Scientist: The target is the ascorbate-specific PTS system EIIA component from Mycoplasma: MLFKKELIDYIDKKVDSWEQGVEIASQLLIQNGYVDNSYPKEIIKITKQNGPYYIVAPKIALLHLTPKPEWKENVISLTVFKEPIIFKNESRYHVNFCLALLAKDNSSHIDILQKFALLFNNQEFIEQLEKIKNKKDLELVLEKYDK

The starting antibody Fv, with its heavy chain (HC) and light chain (LC) each numbered sequentially, is: VH: EVQLVESGGGLVQPGGSLRLSCAASGFYFQLFDMNWVRQAPGKGLEWVGEIRNKNDKYTTHYAESVKGRFTISRDDSKNSLYLQMNSLKTEDTAVYYCARTGFKLFYRLLSSIGGPPWGQGTTVTVSS VL: DIVMTQTPLSLSVTPGQPASISCKSSQSLVDEMDDTMFNWVLQKPGQSPQRLIYEASNRDSGVPDRFSGSGSGTDFTLKISRVEAEDVGVYYCMQLFELLTFGQGTKLEIK

Backbone model:
Amino acid sequence: MLFKKELIDYIDKKVDSWEQGVEIASQLLIQNGYVDNSYPKEIIKITKQNGPYYIVAPKIALLHLTPKPEWKENVISLTVFKEPIIFKNESRYHVNFCLALLAKDNSSHIDILQKFALLFNNQEFIEQLEKIKNKKDLELVLEKYDK
Amino acid sequence: EVQLVESGGGLVQPGGSLRLSCAASGFYFQLFDMNWVRQAPGKGLEWVGEIRNKNDKYTTHYAESVKGRFTISRDDSKNSLYLQMNSLKTEDTAVYYCARTGFKLFYRLLSSIGGPPWGQGTTVTVSS
Amino acid sequence: DIVMTQTPLSLSVTPGQPASISCKSSQSLVDEMDDTMFNWVLQKPGQSPQRLIYEASNRDSGVPDRFSGSGSGTDFTLKISRVEAEDVGVYYCMQLFELLTFGQGTKLEIK
């Protein structure tokens, strides 16, 4: 099982900018006390310098940073955007499924990455995610597919 | 901790058959595409073929030099990759490696996972 | 088939000096997600091949920072800033864009 209930969310309104999208997608980690506002700020800084390196597949982003000494746990969150975050005009830069990863070191999070890849490579799961209309629907889809 | 271990190599006459195995451990085998690569004595690396993961329906592809003679299969429940070699020729003499590759959908993500993507090899000698 | 052409095929280097290996592909190795499907692989004497650089420029875990990869599209370069004795072996470029193909290999030796 990859996701905890307190680390999933559904965003019904269109974001005003891709920066706002990154800030919103980071809120689950911030609100649960894992990181502070420096996390999305650093991601935004790197994005302006190097582009949106965290877009890992069509519609899917995995926000992450190099591990820091103060980070003690591996944590992952999922924020689903009804209206996609538009990082650039080309469709490959449009993101509906925005994960945020906190890694305590460079190796112990590999199991999380493999679980993520198995789950999000399941086409039936993606099709069900595309049909959700609220957080409750998201919870039900994850109960069925996130084993 | 990632391990790929080839076995089944040996001496065989031209026209013979041999089956190679590759046992995988330390990673989620079903997630990855698997490949056979060979290296003839004193030569470079030569791709033999691939078998894709379950989400790509275990599709196989082969180098022209082995098409119709070699068959790749896998058993995800046993974390095992296989190479069936028929109608062997002296030019098939090589060390055979199995190699893990990521699949294209999450290429960047899966490429960042560390560890050796190659096995240790098994030697096949085809001679009279 | 995508053809990978390496130069030079042999390189003899004094310890502490730099080395550079070039690889050209017959077509672009950049996919629709902007991934560069290109690796450098090192085979040390008596060992299996091992990945050195992935996605053209990312060092694999445990690879010293004296190794650097660069390039995109069709032209790729591996540089070693200061060659050490442990760097001897055969370096292969490798494409993963369409199946797998390898360059001919570059044998690195110490003078």

Colleague: Every structure and outcome here comes from a prediction model and its scoring of the interface, with nothing measured in a lab.

Scientist: The first candidate is HC Leu31Tyr, in CDR-H1, where the leucine rests against the target's helical residues Gln114, Ala117 and Leu118. What happens?

Colleague: It is a far poorer predicted binder than the start. No reliable pose emerges, so I can only infer that tyrosine is too bulky to fit against the helix.

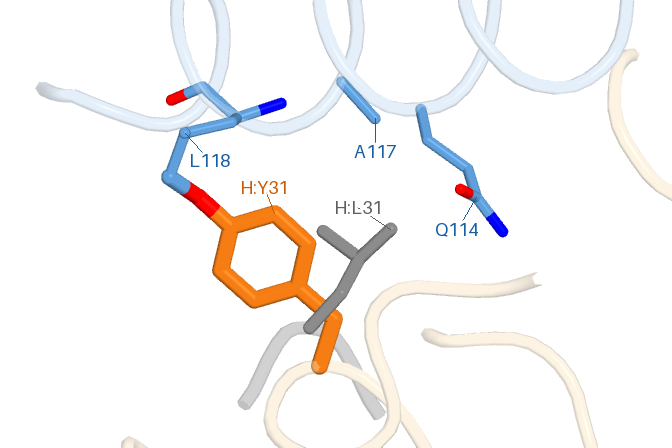
HC Leu31Tyr, with the old side chain in gray, the new one in orange and target Gln114, Ala117 and Leu118 in blue. Throughout, dashed lines are the polar contacts of just the one model drawn; only those that persist from model to model count as bonds in the text.

Scientist: What about HC Asn55Arg, in CDR-H2? The asparagine lies against target Asn121.

Colleague: That is superior by the score and becomes the best design so far. Arginine keeps the contact and hydrogen-bonds to target Asn121, including its backbone, and to Gln123. Its length and hydrogen-bond donors probably let it reach partners that asparagine cannot.

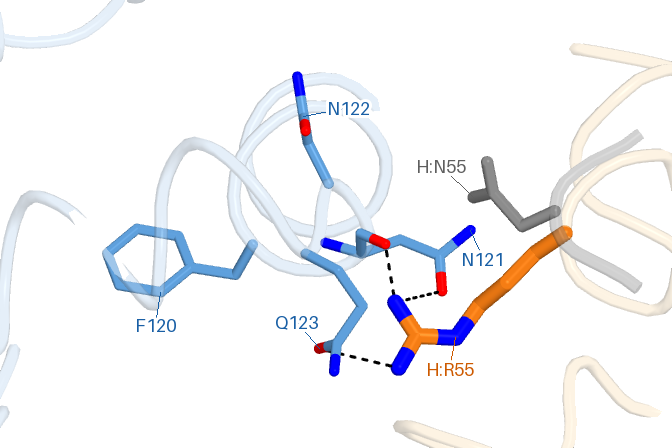
HC Asn55Arg beside target Phe120, Asn121, Asn122 and Gln123.

Scientist: With HC Arg55 carried forward, how does LC Met37Tyr do? This CDR-L1 methionine has no consistent contact with the target.

Colleague: Predicted binding is about the same, so methionine stays. Tyrosine doesn't engage the target either, which may be why the swap matters so little.

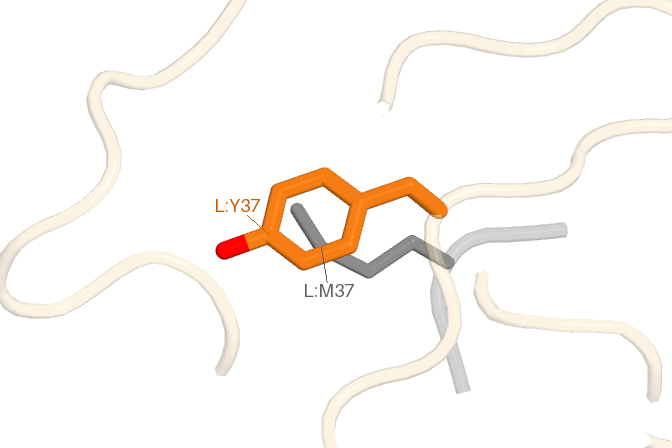
LC Met37Tyr, with no target residue near enough to draw.

Scientist: HC Phe106, in CDR-H3, sits among target Val56, Ala57, Ile60, Phe116, Ala117 and Phe120. What does Phe106Glu do?

Colleague: By the score it is far inferior to the best design so far, and the complex cannot be placed with confidence. The likely cost is losing the ring and bringing a negative charge into a hydrophobic pocket.

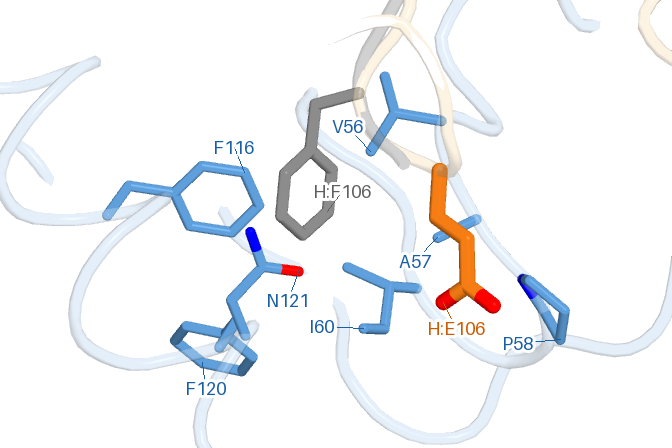
HC Phe106Glu with target residues including Val56, Ile60, Phe116 and Phe120.

Scientist: And HC Leu31Phe, replacing the leucine that touches target Gln114, Ala117 and Leu118?

Colleague: This candidate is a much poorer predicted binder. The ring meets target Ala117, Leu118 and Asn121 but leaves Gln114, and HC Gln30 loses its contact with Leu118. Since tyrosine also fares badly, the trouble is probably aromatic size or shape, with or without a hydroxyl.

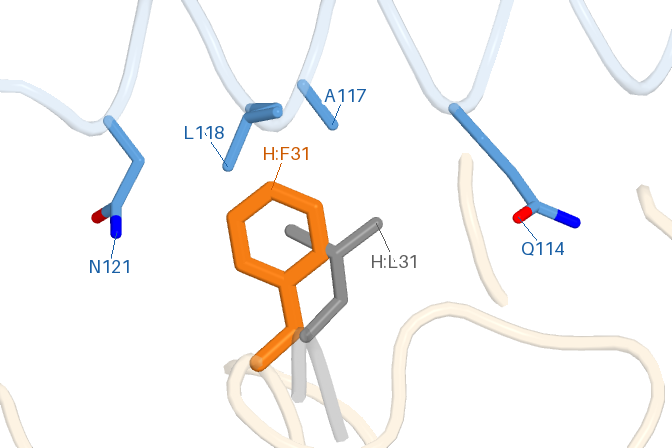
HC Leu31Phe beside target Gln114, Ala117, Leu118 and Asn121.

Scientist: LC Glu32, in CDR-L1, makes a backbone hydrogen bond with target Arg92. How does Glu32Asp compare?

Colleague: The two are about level by the score, and glutamate stays. Aspartate makes the same bond, which presumably depends little on side-chain length.

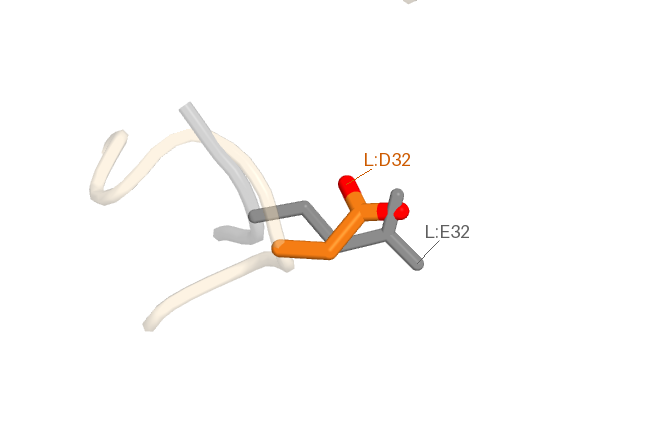
LC Glu32Asp, with no target residue within drawing range.

Scientist: Next is HC Ile113Trp, in CDR-H3. The isoleucine leans on target Ile110 and Gln114.

Colleague: The result is a poorer predicted binder. Tryptophan touches the same residues, so the contacts don't explain the drop. Its broad ring may fit this helical surface less well than a compact, branched side chain.

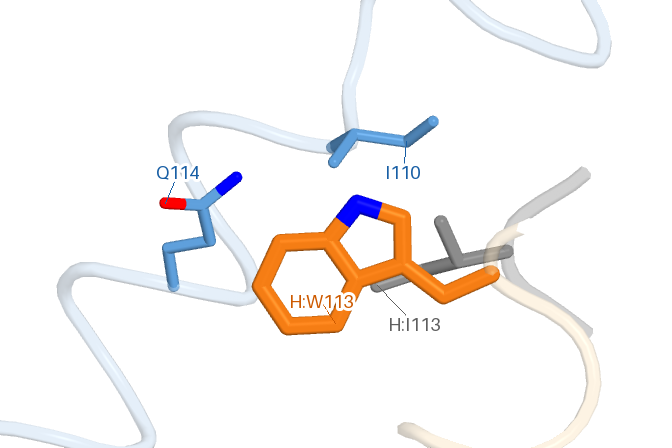
HC Ile113Trp beside target Ile110 and Gln114.

Scientist: Also in CDR-H3, HC Phe103 contacts target Asn121. What comes of Phe103Arg?

Colleague: It is neither a better nor a poorer predicted binder, and it isn't kept. Arginine has no stable contact with the target, suggesting that the ring's contact with Asn121 contributes little.

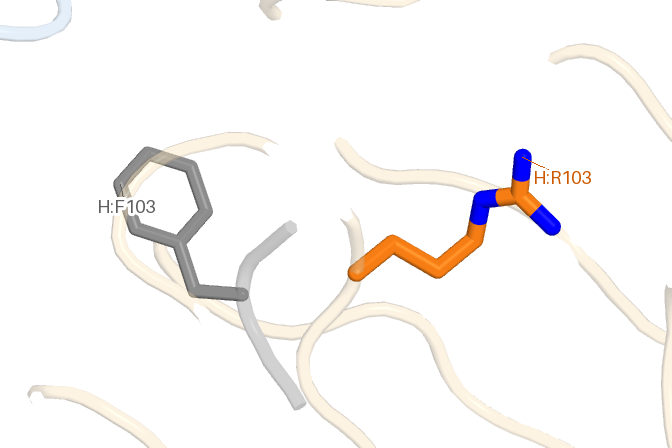
HC Phe103Arg, with the old binder overlaid on the new pose and no target residue close enough to draw.

Scientist: How about HC Tyr28Asn, in CDR-H1? The tyrosine hydrogen-bonds to target Asp111, makes a backbone hydrogen bond with Gln114, and lies along Gln114, Lys115 and Leu118.

Colleague: Asparagine is inferior by the score. It retains the backbone bond and the packing at Gln114, but loses Asp111, Lys115 and Leu118. It seems too short to span the helix as tyrosine's ring and hydroxyl do.

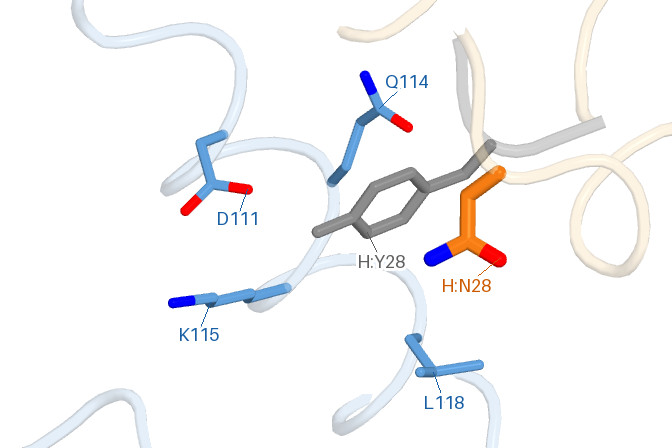
HC Tyr28Asn with target Asp111, Gln114, Lys115 and Leu118.

Scientist: HC Phe106Leu replaces the ring surrounded by target Val56, Ala57, Ile60, Phe116, Ala117 and Phe120. Where does it rank?

Colleague: It is a poorer predicted binder than the best design so far. Leucine still reaches Val56, Phe116 and Ala117, but not the others. The penalty is milder than with glutamate, which suggests that the pocket needs both hydrophobicity and enough bulk to fill it.

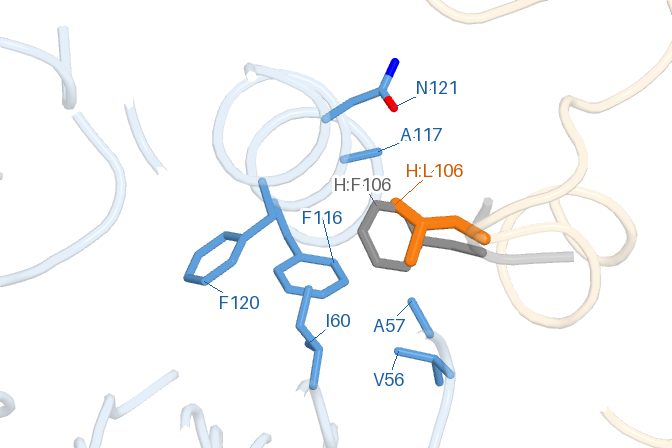
HC Phe106Leu among target Val56, Ala57, Ile60, Phe116, Ala117, Phe120 and Asn121.

Scientist: And HC Arg55Thr, where the arginine hydrogen-bonds to target Asn121 and Gln123?

Colleague: By the score, that candidate is inferior, so arginine stays. Threonine only grazes Asn121, and the hydrogen bonds are gone. Like the original asparagine, it is polar but probably lacks the reach.

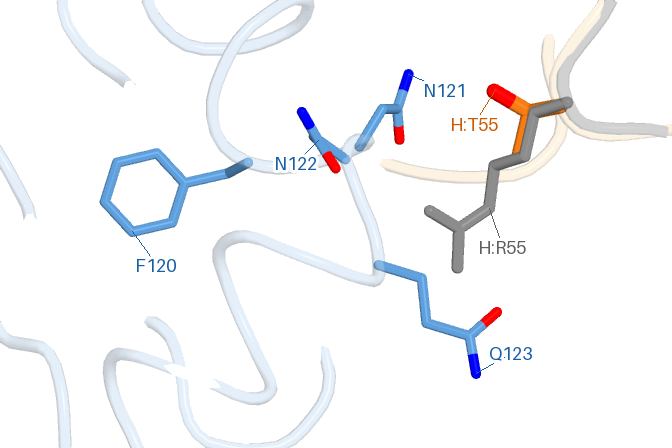
HC Arg55Thr beside target Phe120, Asn121, Asn122 and Gln123.

Scientist: HC Gly102, in CDR-H3, makes no lasting contact with the target. What does Gly102Ala give?

Colleague: A better predicted binder, which becomes the best design so far. Alanine makes no lasting contact either, so the interface offers no direct explanation. It may help by restricting a backbone that glycine leaves flexible.

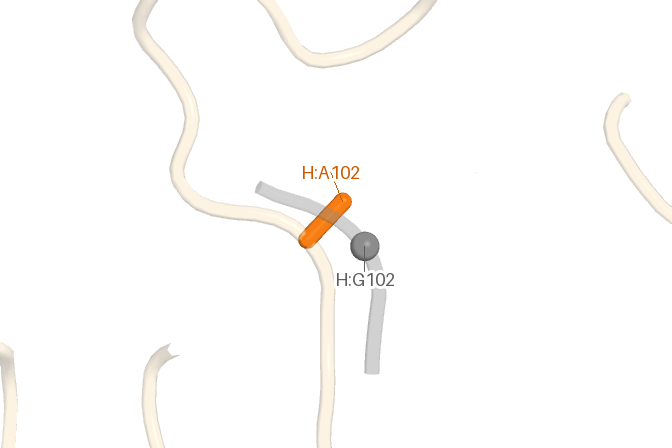
HC Gly102Ala, with no target residue near enough to show.

Scientist: With HC Arg55 and Ala102 both in place, LC Met37Tyr comes up again. The methionine still has no regular partner on the target.

Colleague: The score is essentially unchanged, and the edit is left out. Tyrosine again finds no partner. Elsewhere, HC Arg108 gains a hydrogen bond to the backbone of target Tyr53, without evident benefit.

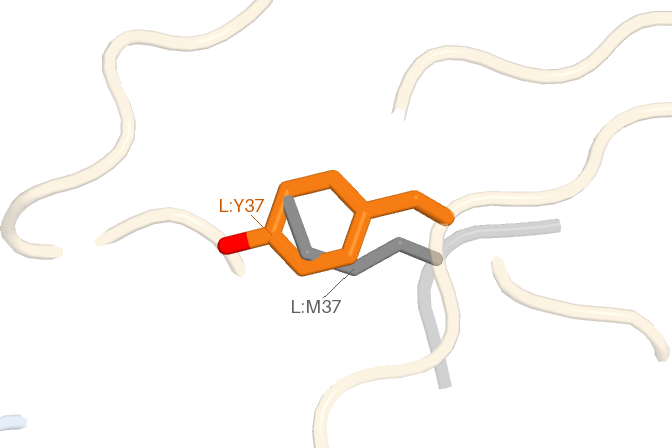
LC Met37Tyr, with no target residue close enough to appear.

Scientist: LC Met33, in CDR-L1, rests on the target's loop residues Ala57 and Pro58. What is the effect of Met33Asp?

Colleague: It makes the design a poorer predicted binder. Aspartate gives up both contacts and merely brushes target Arg92. A short, charged side chain is probably a poor match for that nonpolar patch, even with an arginine nearby.

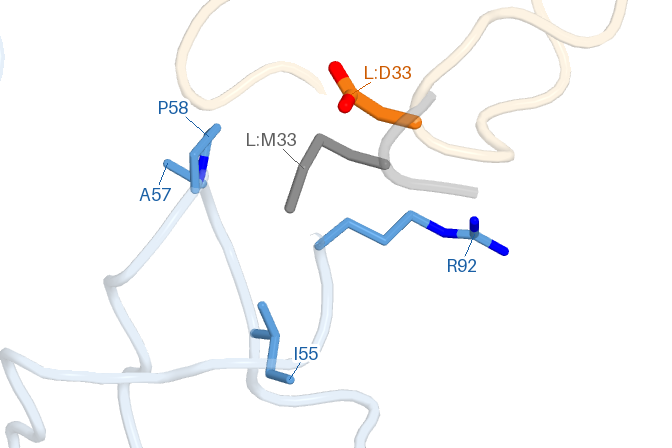
LC Met33Asp with target Ile55, Ala57, Pro58 and Arg92.

Scientist: What about HC Phe103Pro, replacing the ring that touches target Asn121?

Colleague: That is far superior by the score, and it is now the best design so far. Proline has no persistent contact with the target. HC Arg108 gains the bond to target Tyr53's backbone, while HC Arg55 loses a hydrogen bond to target Asn121 but keeps the one to its backbone. The Tyr53 bond also appears with LC Met37Tyr, so it is unlikely to explain the gain alone. Nor is removing the ring, given the neutral result with arginine here. Proline may hold CDR-H3 in a favorable shape.

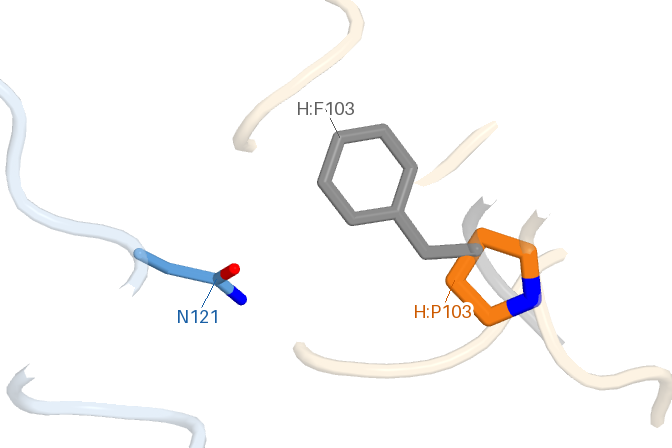
HC Phe103Pro near target Asn121.

Scientist: Keeping that proline, how does HC Phe27His fare? This CDR-H1 phenylalanine only skims target Gln114.

Colleague: It is a poorer predicted binder. Histidine skims Gln114 too, but HC Tyr28 loses its backbone bond with Gln114 and its contact with target Lys115, and HC Phe106 loses target Ala117. The more hydrophobic phenylalanine may support the loop and so position other residues.

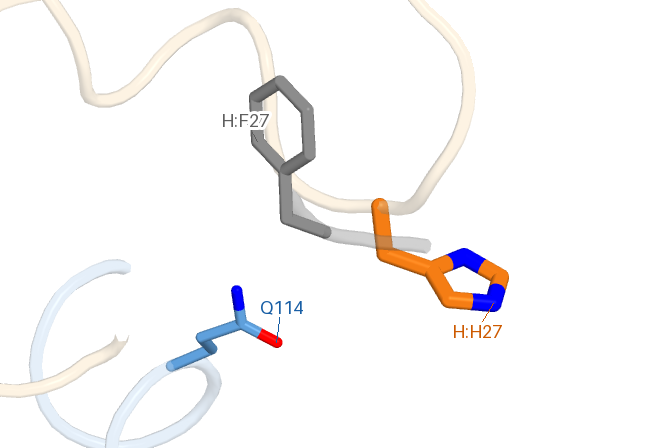
HC Phe27His near target Gln114.

Scientist: Which design is best overall?

Colleague: The one combining HC Asn55Arg, Gly102Ala and Phe103Pro. It is a far better predicted binder than the start, with a confidently modelled interface. Its sequence is: VH: EVQLVESGGGLVQPGGSLRLSCAASGFYFQLFDMNWVRQAPGKGLEWVGEIRNKRDKYTTHYAESVKGRFTISRDDSKNSLYLQMNSLKTEDTAVYYCARTAPKLFYRLLSSIGGPPWGQGTTVTVSS VL: DIVMTQTPLSLSVTPGQPASISCKSSQSLVDEMDDTMFNWVLQKPGQSPQRLIYEASNRDSGVPDRFSGSGSGTDFTLKISRVEAEDVGVYYCMQLFELLTFGQGTKLEIK

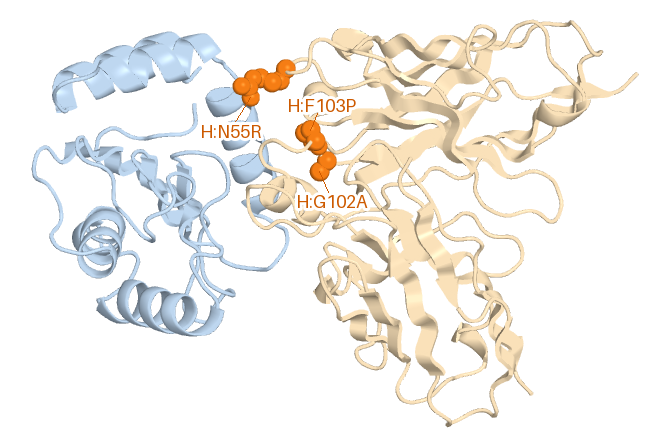
The whole final complex, with the target in pale blue, the binder in pale orange and the side chains from HC Asn55Arg, Gly102Ala and Phe103Pro as orange spheres.

Scientist: So what does this target want from a binder?

Colleague: The predictions favor an aromatic HC Phe106 in the target's hydrophobic pocket around Ile60, Phe116 and Phe120, with HC Leu109 alongside on target Leu113 and Phe116. Along the helical surface from target Ile110 to Leu118, they favor HC Tyr28 for its ring and hydroxyl, and the aliphatic HC Leu31 and Ile113. LC Met33 supplies nonpolar cover for target Ala57 and Pro58.

Among the polar contacts, the long HC Arg55 reaches target Asn121 and Gln123. HC Arg108 bonds to the backbone of target Tyr53 and Ile55, and LC Asp34 forms a salt bridge with target Arg92 and a hydrogen bond to Tyr93, though no edit tests HC Arg108, HC Leu109 or LC Asp34. Behind the interface, the predictions prefer HC Phe27, Ala102 and Pro103, probably for loop shape.

They argue against aromatics at HC 31, tryptophan at HC 113, an acidic or smaller side chain at HC 106, short polar residues at HC 28 and 55, histidine at HC 27 and aspartate at LC 33.